Student: The target is DNA gyrase subunit A from Streptomyces, possibly just one domain of it: MNDSTRSLRQRLHVLDGLLLAIERRHELVDIVSGCESTDMAVHRITARFGVTEPAARVLLDMQFRRLLPQEVDKLRQEAAQLRATLDP

The starting nanobody is: QVQLQESGGGLVQAGGSLRLSCAASGISISTLIAAWYRQTPGKQRERIAIILSSGVTDYVDSVKGRFTISRDDAKNTMYLQMNSLIPEDTAVYYCNLKLARRGGPENFWGRGTQVTVSS

Backbone model:
Amino acid sequence: MNDSTRSLRQRLHVLDGLLLAIERRHELVDIVSGCESTDMAVHRITARFGVTEPAARVLLDMQFRRLLPQEVDKLRQEAAQLRATLDP
Amino acid sequence: QVQLQESGGGLVQAGGSLRLSCAASGISISTLIAAWYRQTPGKQRERIAIILSSGVTDYVDSVKGRFTISRDDAKNTMYLQMNSLIPEDTAVYYCNLKLARRGGPENFWGRGTQVTVSS
């Protein structure tokens, strides 16, 4: 078992979550703006987007600069490279 | 025709350092996944370090803090800096490039360079 495989899978999960959140960004904003606490926001994000709690915290803290097209392209490329590395 | 050539291997005393280079021709490394593997006789080839085109790196525990993978896209070359070498690091070291494709990744391998660490 290779420890870097587990780390890479965790990173891929976070990247997929970010890409989904960017795609459904209006929905993310509606969820967060309707929450009274960070814990409520994390819970609703995990439920709505199907991500882990650590990934949901990353989505909640996402900087708006990630919406730039060139930033989205970088995320897509990295996710594709992680899939190529992890899938034989 | 894609070719990868490792260099920088050799004999070194324990505690010493080596820097491995992997020069690529026939393909640009700028959008590829790069990695270093090593193999001792009778064992499977082990990936010890990886660097994505984004610059994200990862290492197996046995080399963390001692080895550093890097890339120089302008020179079409990747590197492995190996510090604090121990006899257990003795192996043939291979560079690997991976092209993400539909239907699965395409792998390119170097011929290998021997690293021998004496006590």

Tutor: Every structure and every effect on binding here is predicted by computer, and none is measured.

Student: Numbering straight along each chain, the first candidate is Ile33→Asp in the binder's CDR1. The isoleucine rests against target Gln81. What happens?

Tutor: It underperforms the starting design in silico by a wide margin, with no reliable placement on the target. Aspartate probably loses the nonpolar contact and brings a charge that is costly to shield from water.

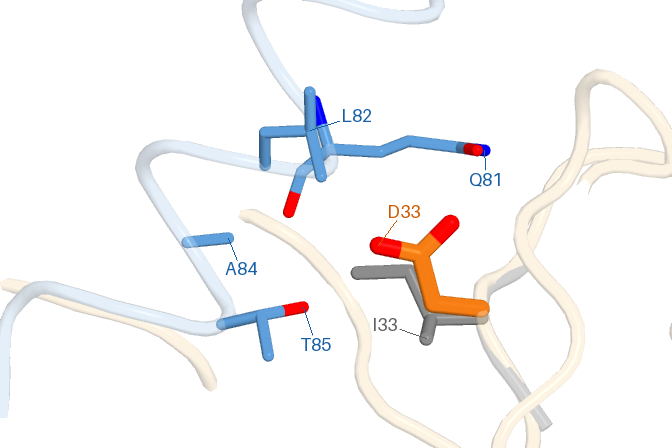
Ile33→Asp overlaid on the parent's pose near Gln81, Ala84 and Thr85, with the old side chain gray, the new one orange and target residues blue. These views use one predicted model apiece and draw its polar contacts as dashes; some don't hold up in repeat predictions, and the text doesn't count them.

Student: Next come Leu32→Ile and Ser53→Ala together. Binder Leu32 only grazes target Gln81, while Ser53, in CDR2, hydrogen-bonds to it through both backbone and side chain.

Tutor: The pair is predicted to destabilize the complex severely, and the pose becomes uncertain. Losing the serine hydroxyl is a plausible cause, but the two changes cannot be separated.

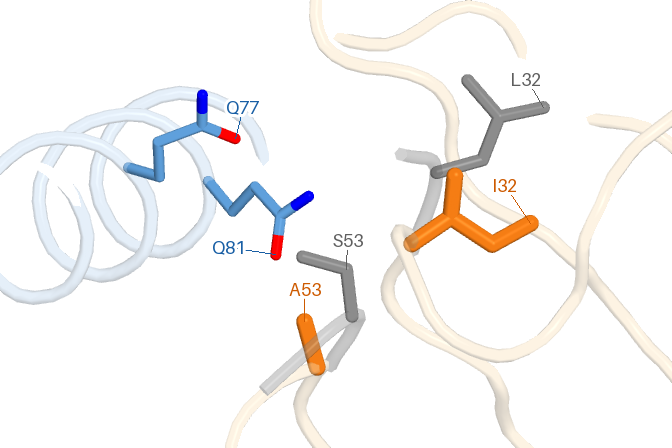
Ser53→Ala and Leu32→Ile, with target Gln77 and Gln81.

Student: What about Leu52→Phe? This CDR2 leucine lies against target Glu78 and Leu82.

Tutor: That is inferior by the score, with no dependable pose. Both side chains are hydrophobic, so the trouble may be shape: a rigid ring might not fit where the branched leucine does.

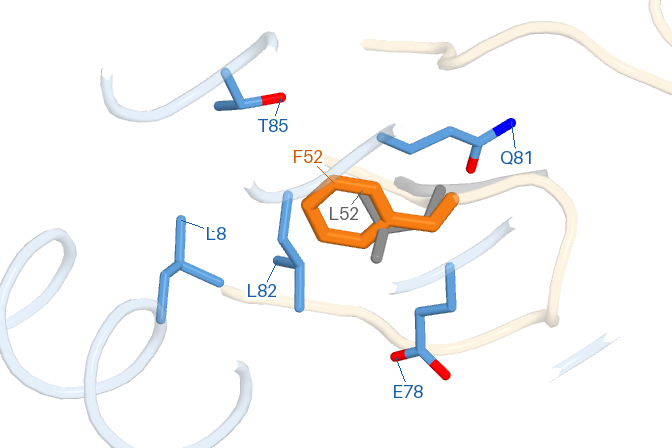
Leu52→Phe among target Leu8, Glu78, Gln81, Leu82 and Thr85.

Student: And Ile33→Gln, back at the binder's contact with target Gln81?

Tutor: It underperforms in silico, though less than aspartate does, and its placement is again uncertain. A neutral polar group also fails to replace isoleucine, which suggests that this spot prefers nonpolar surface.

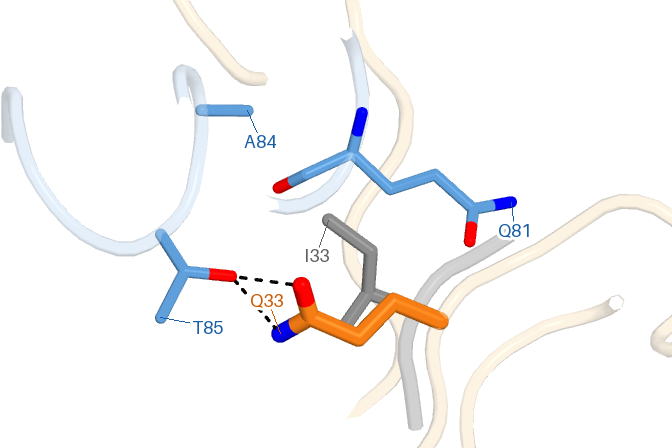
Ile33→Gln beside target Gln81, Ala84 and Thr85.

Student: Tyr59→Ile changes a CDR2 residue that just brushes target Ser4. How does it fare?

Tutor: It is about level with the parent by the score and is not kept. The isoleucine makes no lasting target contact, so the tyrosine's light touch probably contributes little.

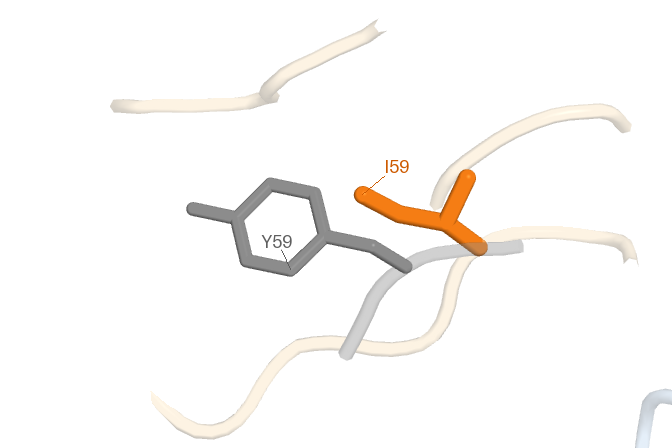
Tyr59→Ile, with no target residue close enough to draw.

Student: Now Ser54→Thr with Val56→Asp, both in CDR2. The serine skims target Glu78 and Gln81, and the valine leans on target Arg11.

Tutor: This candidate is far inferior by the score, and no convincing pose emerges. An acid near arginine sounds attractive, but it replaces a nonpolar contact, and threonine may crowd its neighbors. Either change could be responsible.

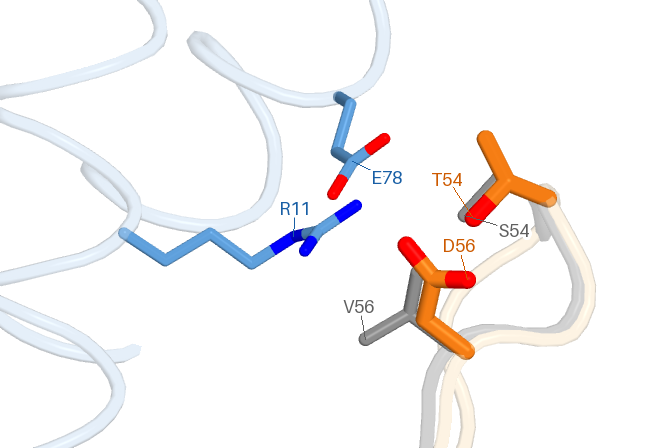
Ser54→Thr and Val56→Asp overlaid on the parent's pose, with target Arg11 and Glu78.

Student: Another pairs Thr31→Gly with Lys98→Leu. Binder Thr31 makes a backbone hydrogen bond to target Gln81, and Lys98, in CDR3, lightly touches target Ala84 and Thr85.

Tutor: Together they are predicted to destabilize the complex, leaving the pose in doubt. Glycine keeps the backbone atoms but may loosen CDR1, while leucine removes a charge and shortens the reach. Neither effect is isolated.

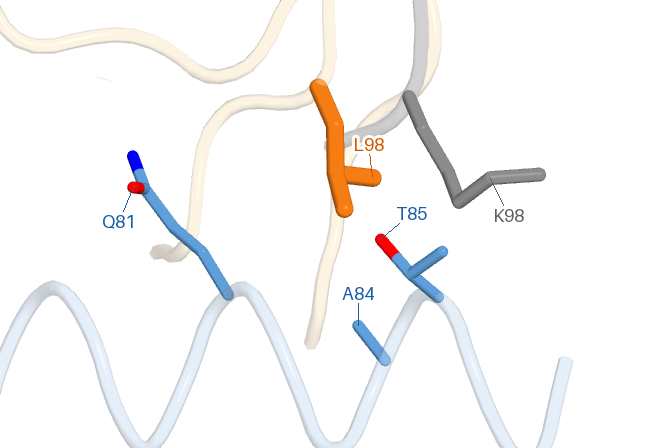
Lys98→Leu near target Gln81, Ala84 and Thr85.

Student: What does Ser54→Pro do, at the binder's light contact with target Glu78 and Gln81?

Tutor: It underperforms heavily in silico and cannot be placed with confidence. Proline removes the hydroxyl and backbone NH and restricts the turn, which could disturb neighboring Leu52 and Ser53. A residue with little contact may still shape a loop.

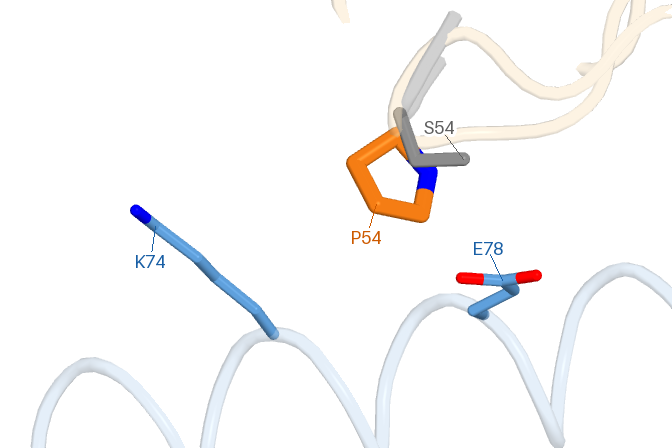
Ser54→Pro overlaid on the parent's pose, near target Lys74 and Glu78.

Student: Then there is Ser53→Gln with Val56→Glu, altering the hydrogen-bond partner of target Gln81 and the contact with target Arg11.

Tutor: The prediction is a much less stable complex, without a trustworthy pose. Glutamine may be too long to reproduce serine's bonding, though this candidate alone cannot divide the blame.

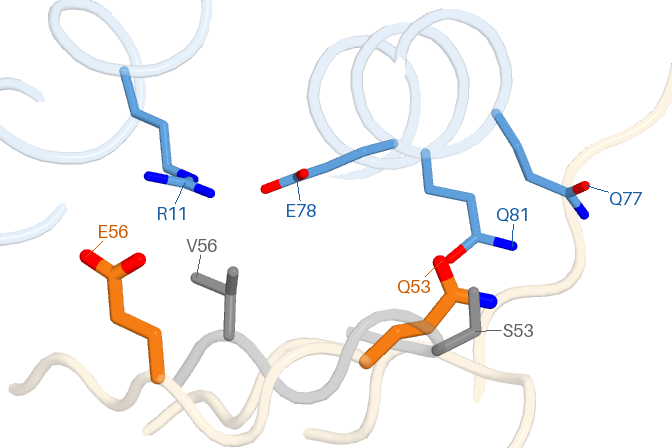
Ser53→Gln and Val56→Glu, with target Arg11, Gln77, Glu78 and Gln81.

Student: How about Ile33→Val with Pro105→Ser? Binder Ile33 meets target Gln81, and Pro105, in CDR3, sits against target Ala84.

Tutor: This outperforms the starting design in silico and becomes the parent. Val33 keeps the Gln81 contact, Ser105 only grazes Ala84, and binder Ala100 now meets Gln81 too. Valine preserves the nonpolar character that aspartate and glutamine lack, and serine may let CDR3 resettle, but neither can claim the gain alone.

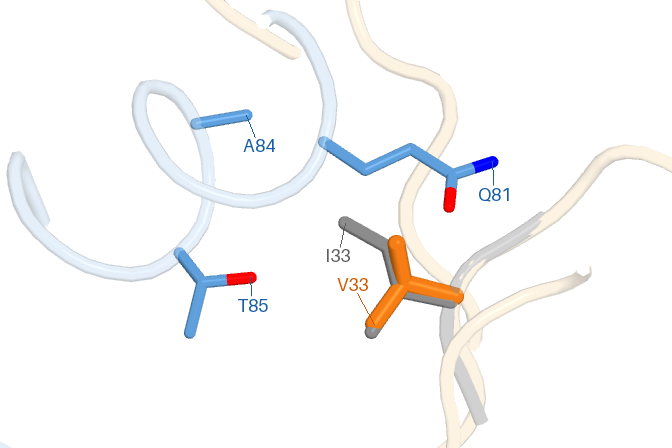
Ile33→Val beside target Gln81, Ala84 and Thr85.

Student: Thr57→Ile changes a CDR2 residue with no steady target contact. Does that matter?

Tutor: It is superior by the score, so Ile57 joins Val33 and Ser105 in the parent. The isoleucine makes no steady contact either, but framework Arg47 regains a hydrogen bond to target Ser4 that the starting design has. The effect is presumably indirect, and the contacts do not show how it arises.

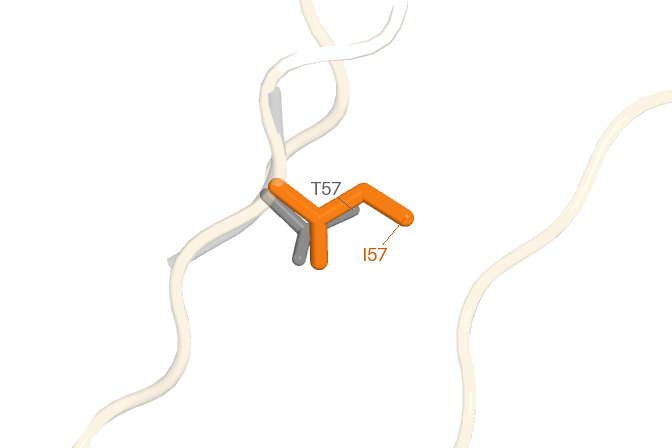
Thr57→Ile, with no target residue near enough to show.

Student: Next door is Asp58→Thr. In the parent, this aspartate hydrogen-bonds to target Ser4 and lies against both Ser4 and Leu8.

Tutor: The change is predicted to destabilize the complex. Threonine still touches both residues, but the hydrogen bond goes. Binder Arg47 trades Ser4 for the backbone of target Thr85, and binder Ser54 comes against target Glu78. The carboxylate may help organize this parent's polar contacts around Ser4.

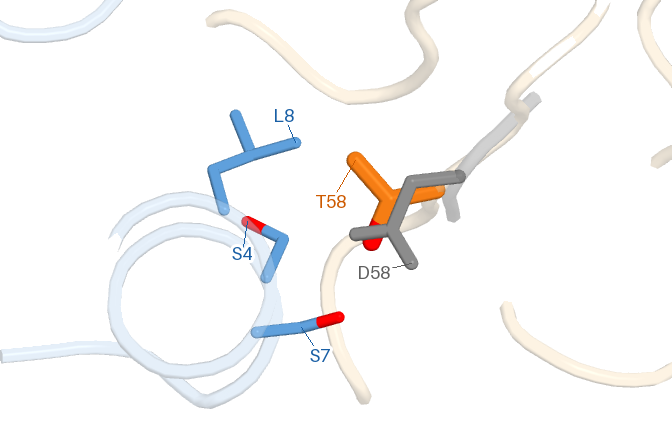
Asp58→Thr with target Ser4, Ser7 and Leu8.

Student: And Ile50→Glu? That CDR2 isoleucine contacts target Leu8 and Thr85.

Tutor: It is greatly inferior by the score, with no reliable pose. Ile50 spans residues from two helical stretches of the target, and glutamate likely puts an unpaired charge into that largely nonpolar patch.

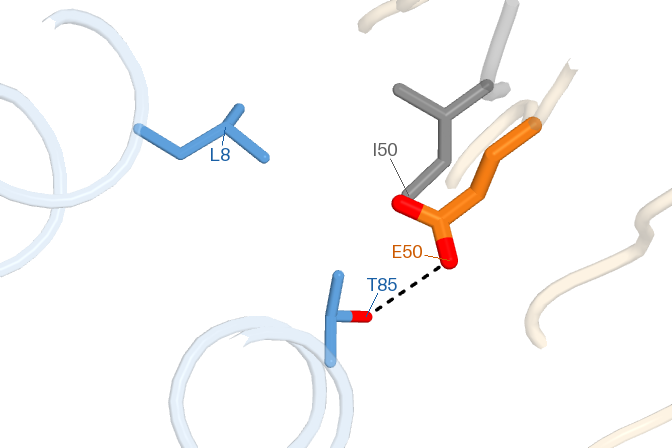
Ile50→Glu between target Leu8 and Thr85.

Student: What about Val56→Glu by itself, where the binder's valine rests on target Arg11?

Tutor: It underperforms the parent in silico. Glutamate keeps the contact and even forms a salt bridge with Arg11. An exposed ion pair may not repay the water it displaces, and nearby target Glu78 could repel the new charge.

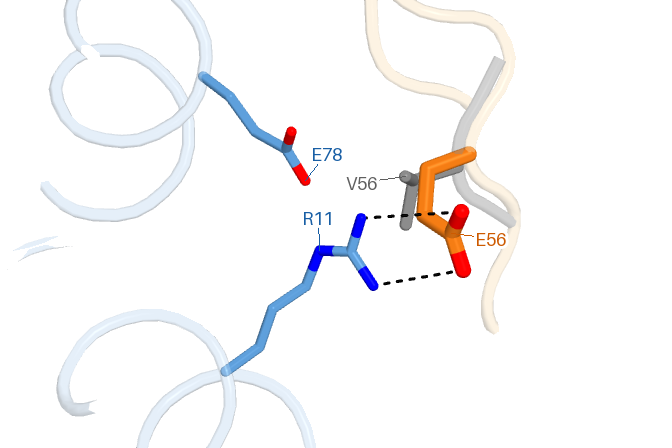
Val56→Glu with target Arg11 and Glu78.

Student: Ser53→Pro alters the binder residue with two hydrogen bonds to target Gln81. What is the result?

Tutor: A large predicted destabilization. Proline touches Gln81 but makes neither bond, as fits a residue lacking both hydroxyl and backbone NH. The binder also loses Thr31's bond to Gln81, Arg47's bond to Ser4 and Ala100's contact with Ala80, so the disturbance seems to spread across the interface.

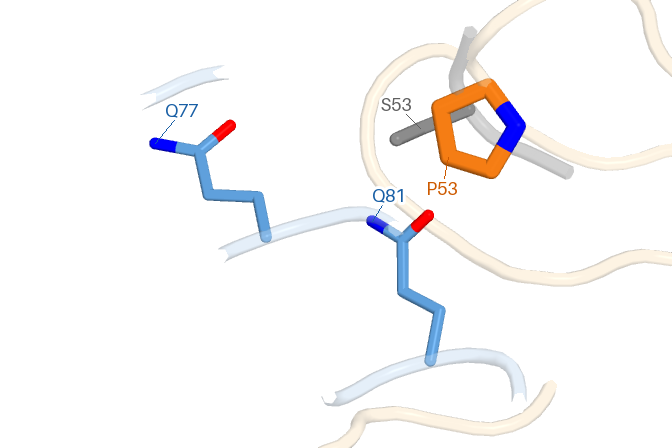
Ser53→Pro near target Gln77 and Gln81.

Student: In CDR3 there is Ala100→Leu. The alanine nestles against target Ala80 and Gln81.

Tutor: By the score, that is inferior to the parent. Leucine keeps both contacts and reaches target Ala84, but at target Ser4, the Arg47 hydrogen bond and the Asp58 packing disappear. The extra bulk may tilt the binder, gaining contact on one side at the other's expense.

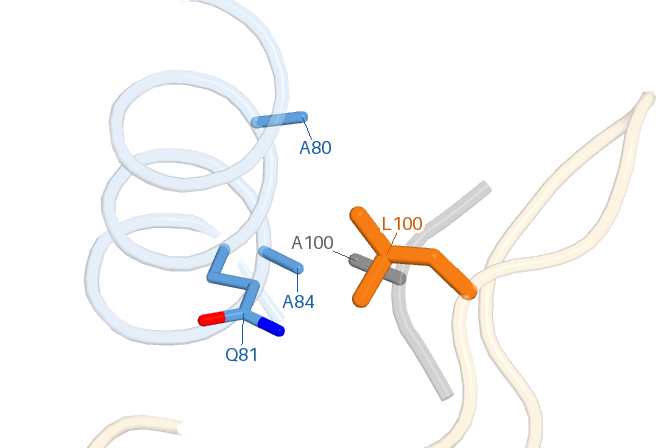
Ala100→Leu against target Ala80, Gln81 and Ala84.

Student: Ser53→Asn puts another polar residue at those hydrogen bonds to target Gln81. How does it compare?

Tutor: It underperforms badly in silico, and the pose is unresolved. Polarity alone seems insufficient. With alanine, glutamine, proline and asparagine all appearing in much poorer candidates, the position probably needs serine's small size and hydroxyl together, although only the last two are single changes.

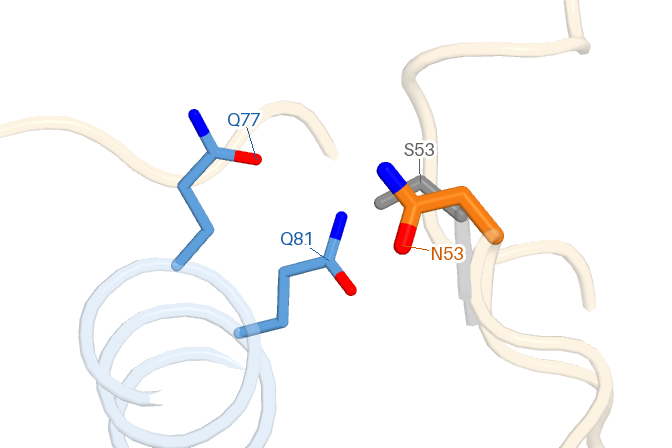
Ser53→Asn near target Gln77 and Gln81.

Student: And Val56→Trp, at the binder's contact with target Arg11?

Tutor: That is predicted to stabilize the complex, and it is kept. Tryptophan covers target Ser7 and Leu8 as well as Arg11. Binder Ser54 gains contact with Glu78 and framework Val60 with Ser4, while Arg47 and Asp58 lose their hold on Ser4. The broad ring probably buries more surface than valine or an acid can, apparently outweighing those lost hydrogen bonds.

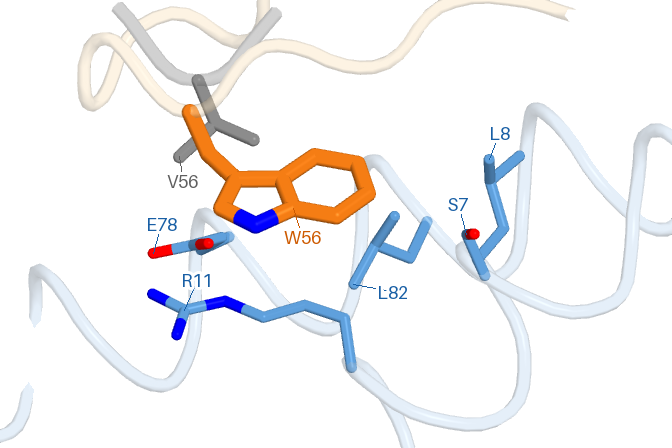
Val56→Trp with target Ser7, Leu8, Arg11, Glu78 and Leu82.

Student: Which design comes out best overall?

Tutor: That last candidate, carrying Ile33→Val, Val56→Trp, Thr57→Ile and Pro105→Ser. It far outperforms the starting design in silico, and its interface is modelled with confidence. Its sequence is: QVQLQESGGGLVQAGGSLRLSCAASGISISTLVAAWYRQTPGKQRERIAIILSSGWIDYVDSVKGRFTISRDDAKNTMYLQMNSLIPEDTAVYYCNLKLARRGGSENFWGRGTQVTVSS

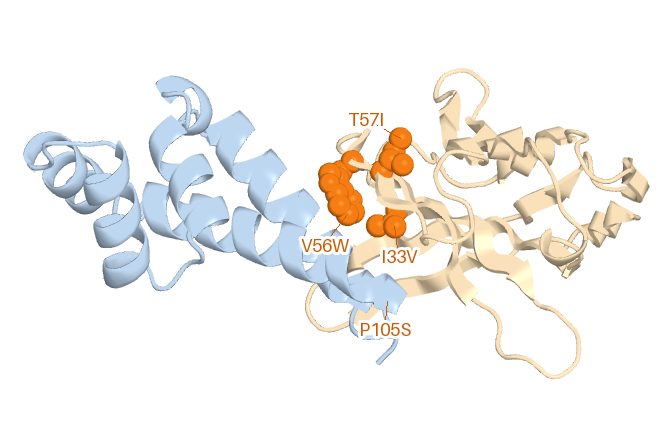
The whole final complex, with the target pale blue, the binder pale orange and the side chains that differ from the start as orange spheres.

Student: So what does this target want from a binder?

Tutor: The predictions favor a binder that grips a helical face, mainly through CDR2. Target Gln81 is the polar anchor, hydrogen-bonded by Ser53 and the Thr31 backbone and flanked by compact, nonpolar Val33 and Ala100. Aliphatic side chains suit the neighboring patch, with Ile50 on target Leu8 and Thr85, and Leu52 on target Glu78 and Leu82. Position 56 favors a broad aromatic over target Ser7, Leu8 and Arg11.

Around these, binder Ser54 hydrogen-bonds to target Glu78, Asp58 meets Leu8, and Lys98 lies against Ala84 and Thr85. Isoleucine is favored over threonine at 57 without direct contact, and the hydrogen bonds to target Ser4 appear expendable once Trp56 is present.

The predictions argue against replacing Ser53, putting proline at 54 or threonine at 58, and adding bulk at 52 or 100. They also disfavor polar residues at 33 and acids at 50 or 56, even when the acid can form a salt bridge.